The target was a DUF2057 family protein from Shewanella.

Target sequence: MNTLLKTALITGLFATLNANATTLAFPDTIKVTGVNGEHNGHSQMVDLQQGQQLIEIQYHDIFAANADDSGAWVKSDPLYLLVKFADEGDYQLELPQIYSEDDAYDFLEQPMLTLRNAQGQGEQVTLMTHHQLMAQLLFAKQ

Starting minibinder sequence: MDEIRKLLTPKEQFDLIARALGYLSVSDARFFVRAYEVAHEENPDLFPEEHLEELKRELREYEREMEREGQ

Modelled complex:
Amino acid sequence: MNTLLKTALITGLFATLNANATTLAFPDTIKVTGVNGEHNGHSQMVDLQQGQQLIEIQYHDIFAANADDSGAWVKSDPLYLLVKFADEGDYQLELPQIYSEDDAYDFLEQPMLTLRNAQGQGEQVTLMTHHQLMAQLLFAKQ
Amino acid sequence: MDEIRKLLTPKEQFDLIARALGYLSVSDARFFVRAYEVAHEENPDLFPEEHLEELKRELREYEREMEREGQ
Repeated sequence: MNTLLKTALITGLFATLNANATTLAFPDTIKVTGVNGEHNGHSQMVDLQQGQQLIEIQYHDIFAANADDSGAWVKSDPLYLLVKFADEGDYQLELPQIYSEDDAYDFLEQPMLTLRNAQGQGEQVTLMTHHQLMAQLLFAKQ
Repeated sequence: MDEIRKLLTPKEQFDLIARALGYLSVSDARFFVRAYEVAHEENPDLFPEEHLEELKRELREYEREMEREGQ
């Protein structure tokens, strides 16, 4: 327990390793279940390389339309976010306003989100279903 | 250009397809495994035979599992 060891460890660790990384933060209603085909079922934030990424997610939320029921879960099958990160930095996914079970089903019918870059600029992105992904992988023009 | 195919190696594509089968109806799973078989016949470098054989095995297991559940 030497003060010099403590100081050297802290200084060396922080000064050199916080290079520009790309991160993507997700709302609490989005669970990340995979990145580029590898399953990773538990993060609200992922570290990503620059370039194109394929991220598997699932939407989940609970809605109680009235006080006399336990609520209704809306849980999606896997959905896929295909995005290209041209710049390093912290990105955020933003959902539209979803206040009710009906809003959630409307969202899942055409799941459009905003991808906000580190500069605060937003881009609309649409999630793919597993059927759309499979069709892209197997039937896209070669 | 198909951007998704360019993003993933054949192994990564296979892993994604195999994982997704369990979210499909048995009918849809059969359809997509057949599509993989056709893709293998057209381009075996992108859709290798070893991955096709594993998908067929996984489909058979999925079919057995769904039959035990009454489906």

Nothing was measured at the bench; all structures and effects on binding are computed predictions.

The first mutant combined L7H, L8A, R19E and Y23A, and it ranked far lower than its parent, the starting design. In the parent, L7 of helix 1 had rested against target Q52, Q53 and L54, and the loop residue L8 against target N36. On helix 2, R19 had formed a salt bridge with target E56, and Y23 had covered target D77 and P78. The mutant could not be placed reliably on the target. Lost nonpolar surface and a negative charge facing E56 were plausible causes, but they could not be separated.

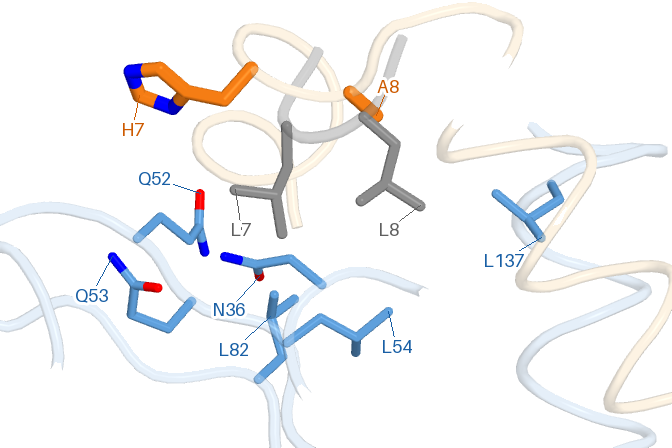
L7H and L8A, laid onto the parent's pose near target N36, Q52, Q53 and L54, with old side chains in gray, new ones in orange and target residues in blue. Throughout, dashed lines are the polar contacts of just the one model drawn; the description keeps to bonds found in a majority of the models.

Q13F, in helix 2, was disfavored by the calculation. Glutamine and phenylalanine both lay against target L137, so the ring found no new partner, while binder I4 lost its contact with target L133. The extra bulk may have disturbed the neighboring packing, and the starting design remained the parent.

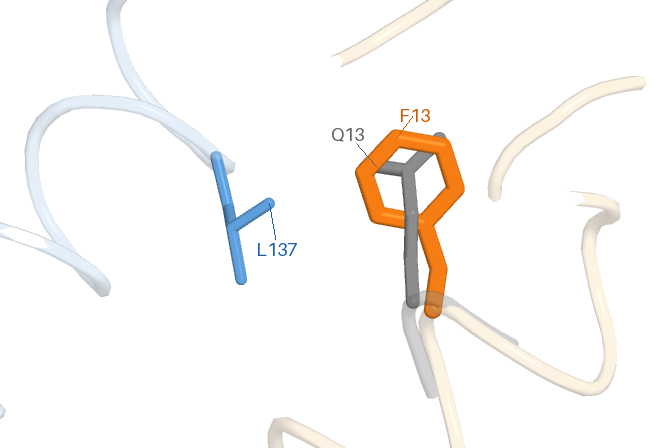
Q13F beside target L137.

With A20I, further along helix 2, predicted binding was stronger. Alanine had only grazed target M134, whereas isoleucine reached target Y80, H130, L133 and M134. Binder L16 also gained a contact with Y80, although R5 lost a hydrogen bond to the backbone of target L138 and L24 parted from target H131. The larger aliphatic side chain probably filled a mostly nonpolar space that alanine had left open. This mutant became the parent.

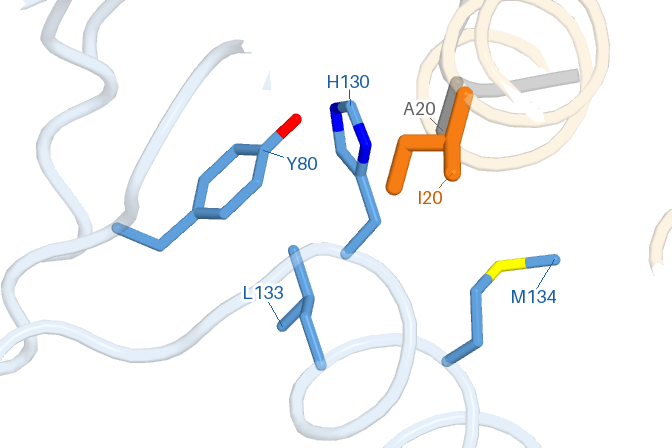
A20I among target Y80, H130, L133 and M134.

The predicted effect of F32Q, in helix 3, was strongly negative. The phenylalanine had spanned H131, M134 and L138 along the target's helix, and glutamine kept only M134. Other binder contacts went too: Y23 with target D77, F31 with F139, and A35 with L138. A flexible polar amide was apparently a poor replacement for a broad ring on this hydrophobic surface.

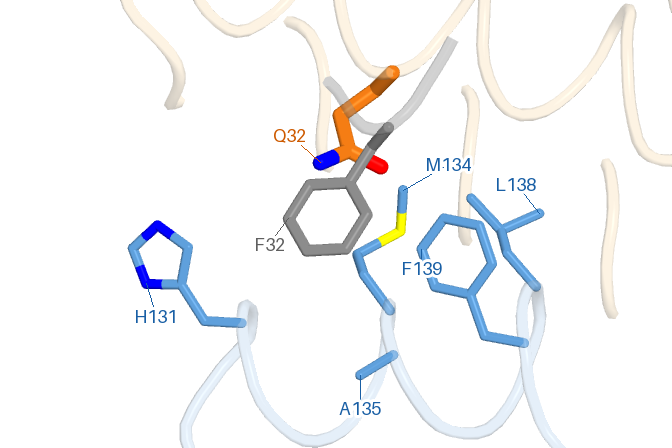
F32Q with target H131, M134, L138 and F139.

A mutant carrying E3K, R5S, I20V and Y36H ranked far below the parent. In helix 1, E3 had made only marginal contact with target Q52, while R5 had hydrogen-bonded to the target backbone at L137 and A140. I20 had occupied the space by target L133 and M134, and Y36 of helix 3 had leaned on target L138. The calculation gave no trustworthy arrangement for the new complex, so the loss could not be traced to a particular substitution or contact.

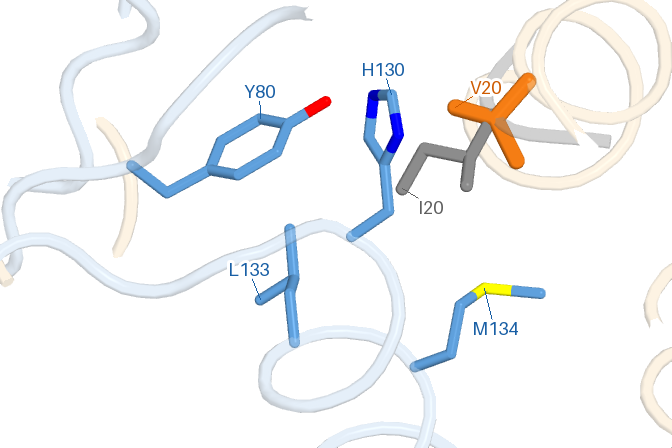
I20V, laid onto the parent's pose, with target Y80, H130, L133 and M134.

R5I left predicted binding essentially unchanged. The isoleucine side chain could not reproduce arginine's hydrogen bonds to the backbone of target L137 and A140, and it merely brushed A140. Binder I4 also lost touch with target L133. Those hydrogen bonds therefore seemed to contribute little, and the parent was retained.

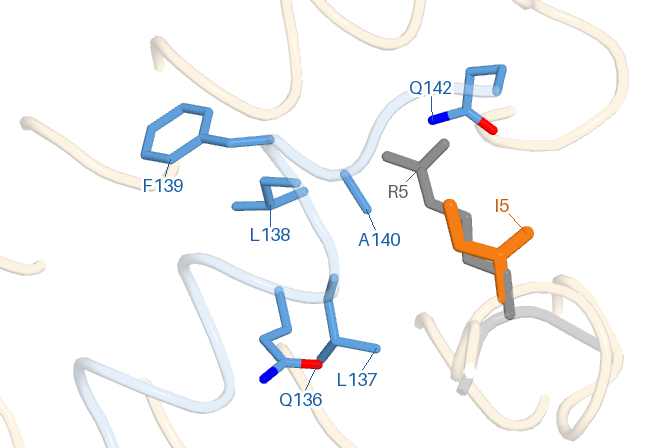
R5I beside target Q136 through A140 and Q142.

D2S, in the binder's N-terminal loop, was predicted to stabilize the complex. Aspartate had skimmed target A140, and serine made similarly faint contact with target Q136 and A140, while binder I20 lost its contact with target Y80. These contacts did not explain the gain. Removing a charge from the rim or altering how helix 1 began may have helped. D2S was carried forward with A20I.

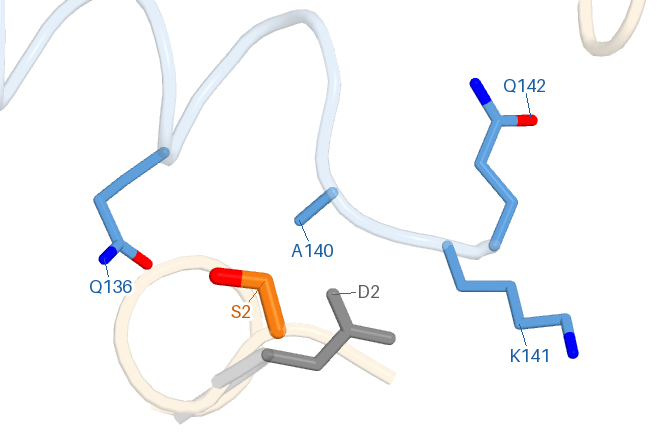
D2S near target Q136, A140, K141 and Q142.

The calculation strongly disfavored A39F, in helix 3. Alanine had made no lasting contact with the target, whereas phenylalanine reached target L138 and F139, and binder R5 picked up target Q142. In exchange, binder Y36 lost L138, D28 lost its hydrogen bond to target H131, and L7 lost target Q52. The ring probably crowded a patch that was already covered, displacing established contacts to make its own.

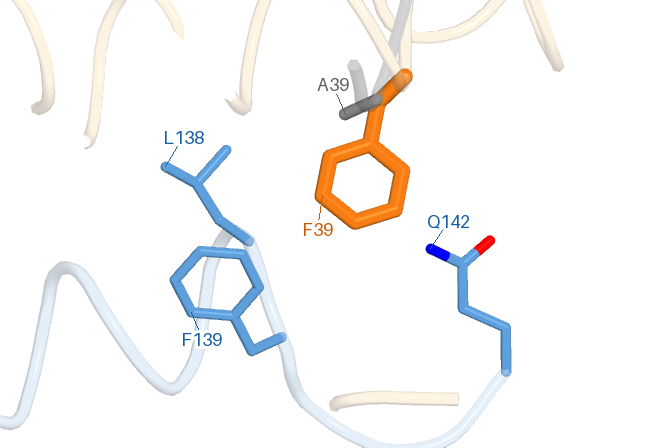
A39F with target L138, F139 and Q142.

E12K, early in helix 2, ranked level with the parent. Glutamate had been just within reach of target N36, while lysine lay along target E38 and formed a salt bridge with it. Binder Q13 meanwhile lost its contact with target L137. Charge pairs near solvent often gain little over the hydration they replace, which may have applied here. The parent stayed as it was.

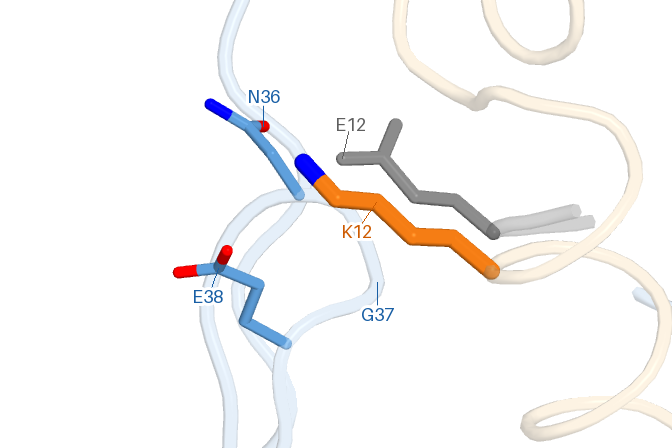
E12K near target N36, G37 and E38.

M1Q, R5Q, E12K and F32Y together were favored by the calculation. At the N-terminus, a glancing contact with target K141 became a hydrogen bond between the two backbones. Q5 kept the hydrogen bond to the backbone of target L137 and settled against that residue, giving up the bond to A140. K12 again paired with target E38. Y32 preserved the ring's contacts with target H131, M134, L138 and F139 and added a hydrogen bond to H131, while binder D28 lost its own bond to that histidine. Binder L7 also gained target N36. E12K had been neutral alone, and no single substitution could be credited. All four passed into the new parent.

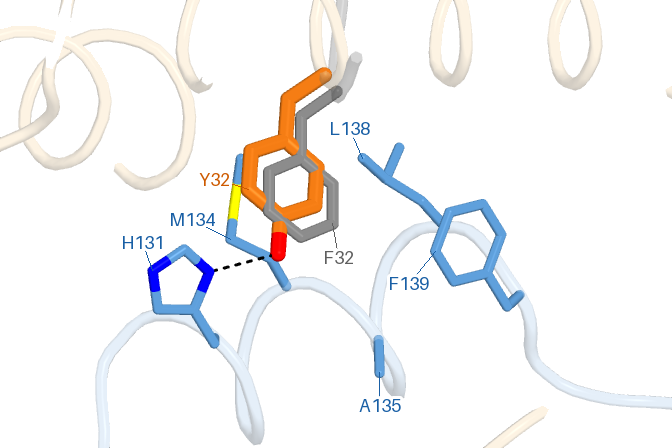
F32Y against target H131, M134, L138 and F139.

Predicted binding was weaker with L8Y, in the loop after helix 1. Leucine had contacted target N36; tyrosine kept that contact, extended to target G37 and L54, and hydrogen-bonded to the G37 backbone. Its binder neighbor L7, however, lost target N36, Q53 and L54. The ring seemed to compete with L7 for the same surface, costing more than it added.

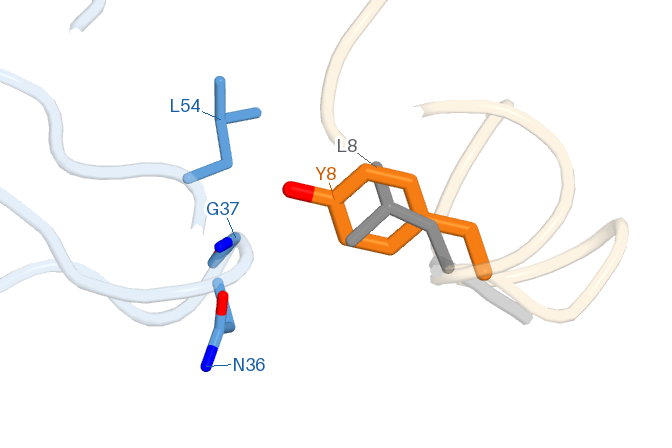
L8Y with target N36, G37 and L54.

The combination of Q1D, R19Y, Y32L and F47I was predicted to destabilize the complex severely. D1 lacked the backbone hydrogen bond with target K141, and Y19 touched target H39 and E56 without a salt bridge. L32 retained only M134 from the stretch of target helix that tyrosine had covered, and the loop residue I47 scarcely reached target L138, where phenylalanine had rested. Binder L16, I20 and D28 also lost contacts with that helix. The damage at position 32 resembled that of F32Q, although the other substitutions may have shared the blame.

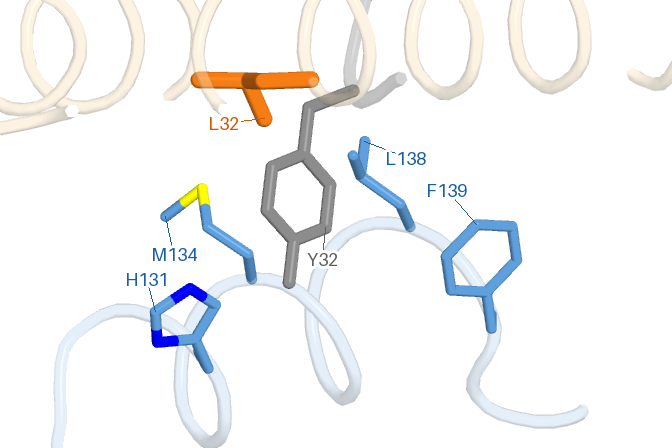
Y32L with target H131, M134, L138 and F139.

L7I, in helix 1, had a neutral predicted effect and was not kept. Isoleucine held on to target N36, Q52 and Q53 but not L54. Binder I4 also lost L54, S2 lost a hydrogen bond to the backbone of target Q136, and Q5 no longer lay against target L137. This edge of the interface appeared to tolerate a differently branched aliphatic side chain.

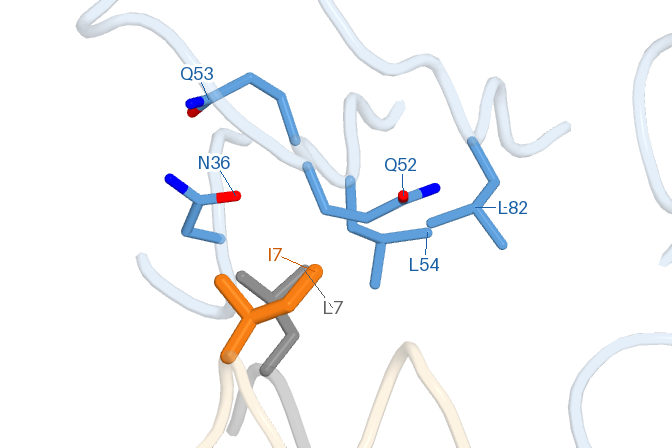
L7I beside target N36, Q52, Q53 and L54.

The calculation neither favored nor disfavored R19Q. Arginine had lain against target H39 and paired with target E56, whereas glutamine hydrogen-bonded to H39, E56 and target Y80. Binder Q5 again lost its packing with target L137. Neutral hydrogen bonds could apparently stand in for the salt bridge at this polar patch. The parent kept R19.

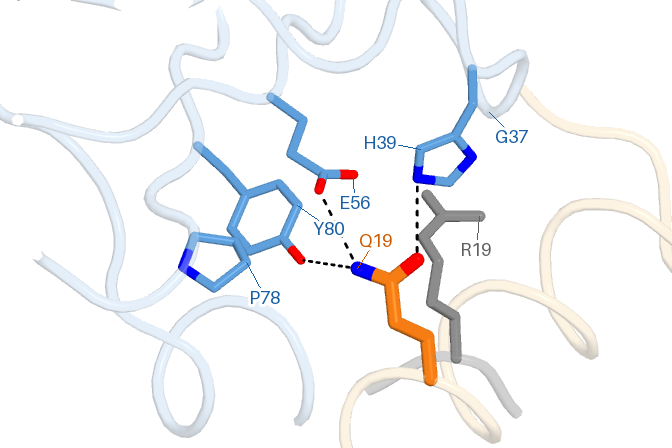
R19Q with target H39, E56 and Y80.

A mutant with I4V, I20V, Y36F and H40S ranked about the same as the parent and was not adopted. V4 kept target L82, Q136 and L137 but fell short of L54, M128 and L133. V20 kept target H130 and M134 and lost L133. In helix 3, F36 covered target L138 as tyrosine had, and position 40 had no persistent target contact before or after. Unless the effects offset one another, valine was adequate at both 4 and 20, suggesting that I20V alone did not account for the earlier loss alongside E3K, R5S and Y36H.

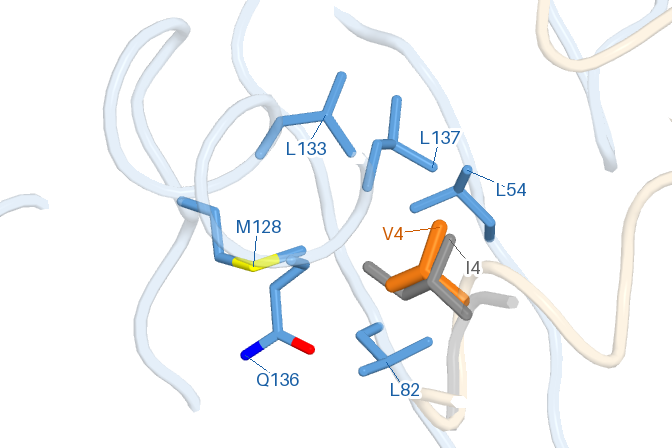
I4V among target L54, L82, M128, L133, Q136 and L137.

I4M made no appreciable difference to predicted binding. Methionine occupied the same hollow, against target L54, L82, L133, Q136 and L137, missing only M128. Binder S2 lost its hydrogen bond to Q136, and Q5 and L16 lost packing with L137. The hollow seemed to accept nonpolar side chains of several shapes, and isoleucine stayed.

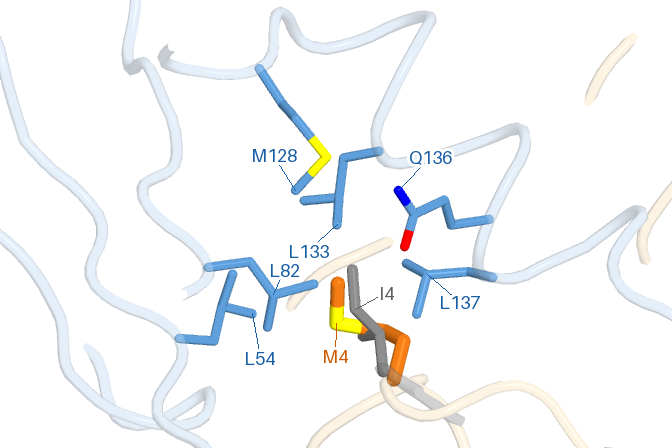
I4M among target L54, L82, M128, L133, Q136 and L137.

With R19K, the ranking was about unchanged, and the parent was retained. Lysine preserved the salt bridge with target E56 but gave up arginine's contact with target H39, and binder Q5 eased away from target L137. Together with R19Q, this suggested that various hydrogen-bond donors could serve opposite E56.

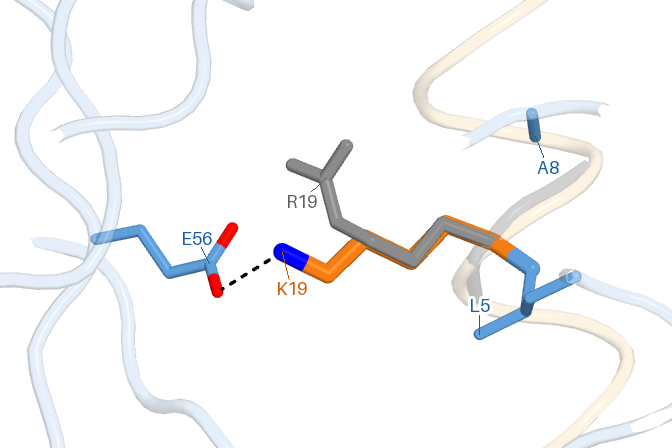
R19K, with the parent laid onto the mutant's pose, and target L5, A8 and E56.

Predicted binding was far weaker with I20Y. Isoleucine had nestled against target H130, L133 and M134. Tyrosine instead lay against target E56, P78 and Y80 and hydrogen-bonded to E56. Binder Q5 and L16 lost packing with target L137, as did Y32 with target H131. The ring was probably too large for the space beside the target's helix, and its new contacts did not compensate.

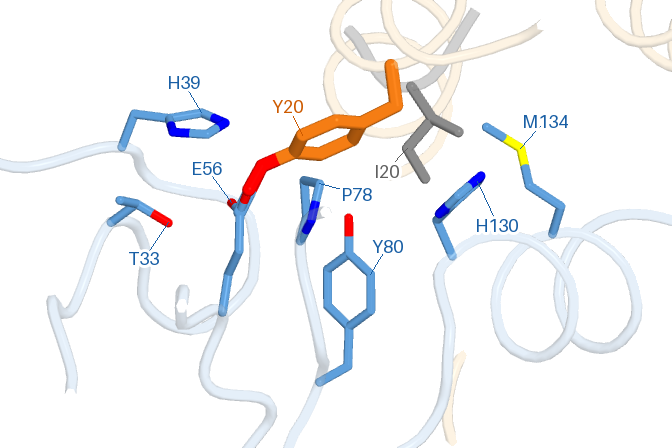
I20Y with target E56, P78, Y80, H130 and M134.

The best design carried M1Q, D2S, R5Q, E12K, A20I and F32Y. It ranked far higher than the starting design, and its interface was predicted with confidence.

Final sequence: QSEIQKLLTPKKQFDLIARILGYLSVSDARFYVRAYEVAHEENPDLFPEEHLEELKRELREYEREMEREGQ

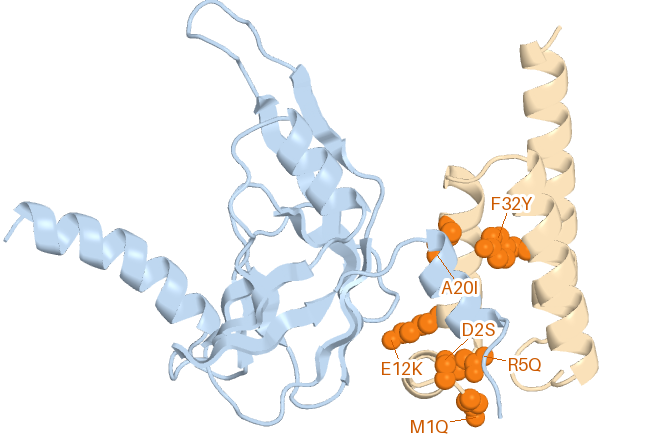
The whole final complex, with the target in pale blue, the binder in pale orange and side chains that differ from the start as orange spheres.

Overall, the predictions favored a binder that covered the target's helix from H130 to L138, and the adjoining F139, with well-fitted nonpolar side chains. Binder positions 20 and 32 gave the clearest evidence. Position 20 favored a medium aliphatic residue: isoleucine outranked alanine, valine was tolerated in one combination, and tyrosine was strongly disfavored. Position 32 favored an aromatic ring, with tyrosine able to add a hydrogen bond to target H131. Binder L16, I17, F31, A35, Y36 and F47 completed this surface, although none was varied alone.

Toward the edges, the calculation accepted isoleucine, methionine or, in combination, valine at binder position 4, and leucine or isoleucine at 7. Arginine, lysine and glutamine served about equally at 19, facing target E56, and serine was preferred to aspartate at 2. The changes to avoid were removing the ring at 32 and introducing the aromatic residues tried at 8, 13, 20 and 39, each of which came with lost contacts elsewhere. An added salt bridge or hydrogen bond was not by itself enough to strengthen predicted binding.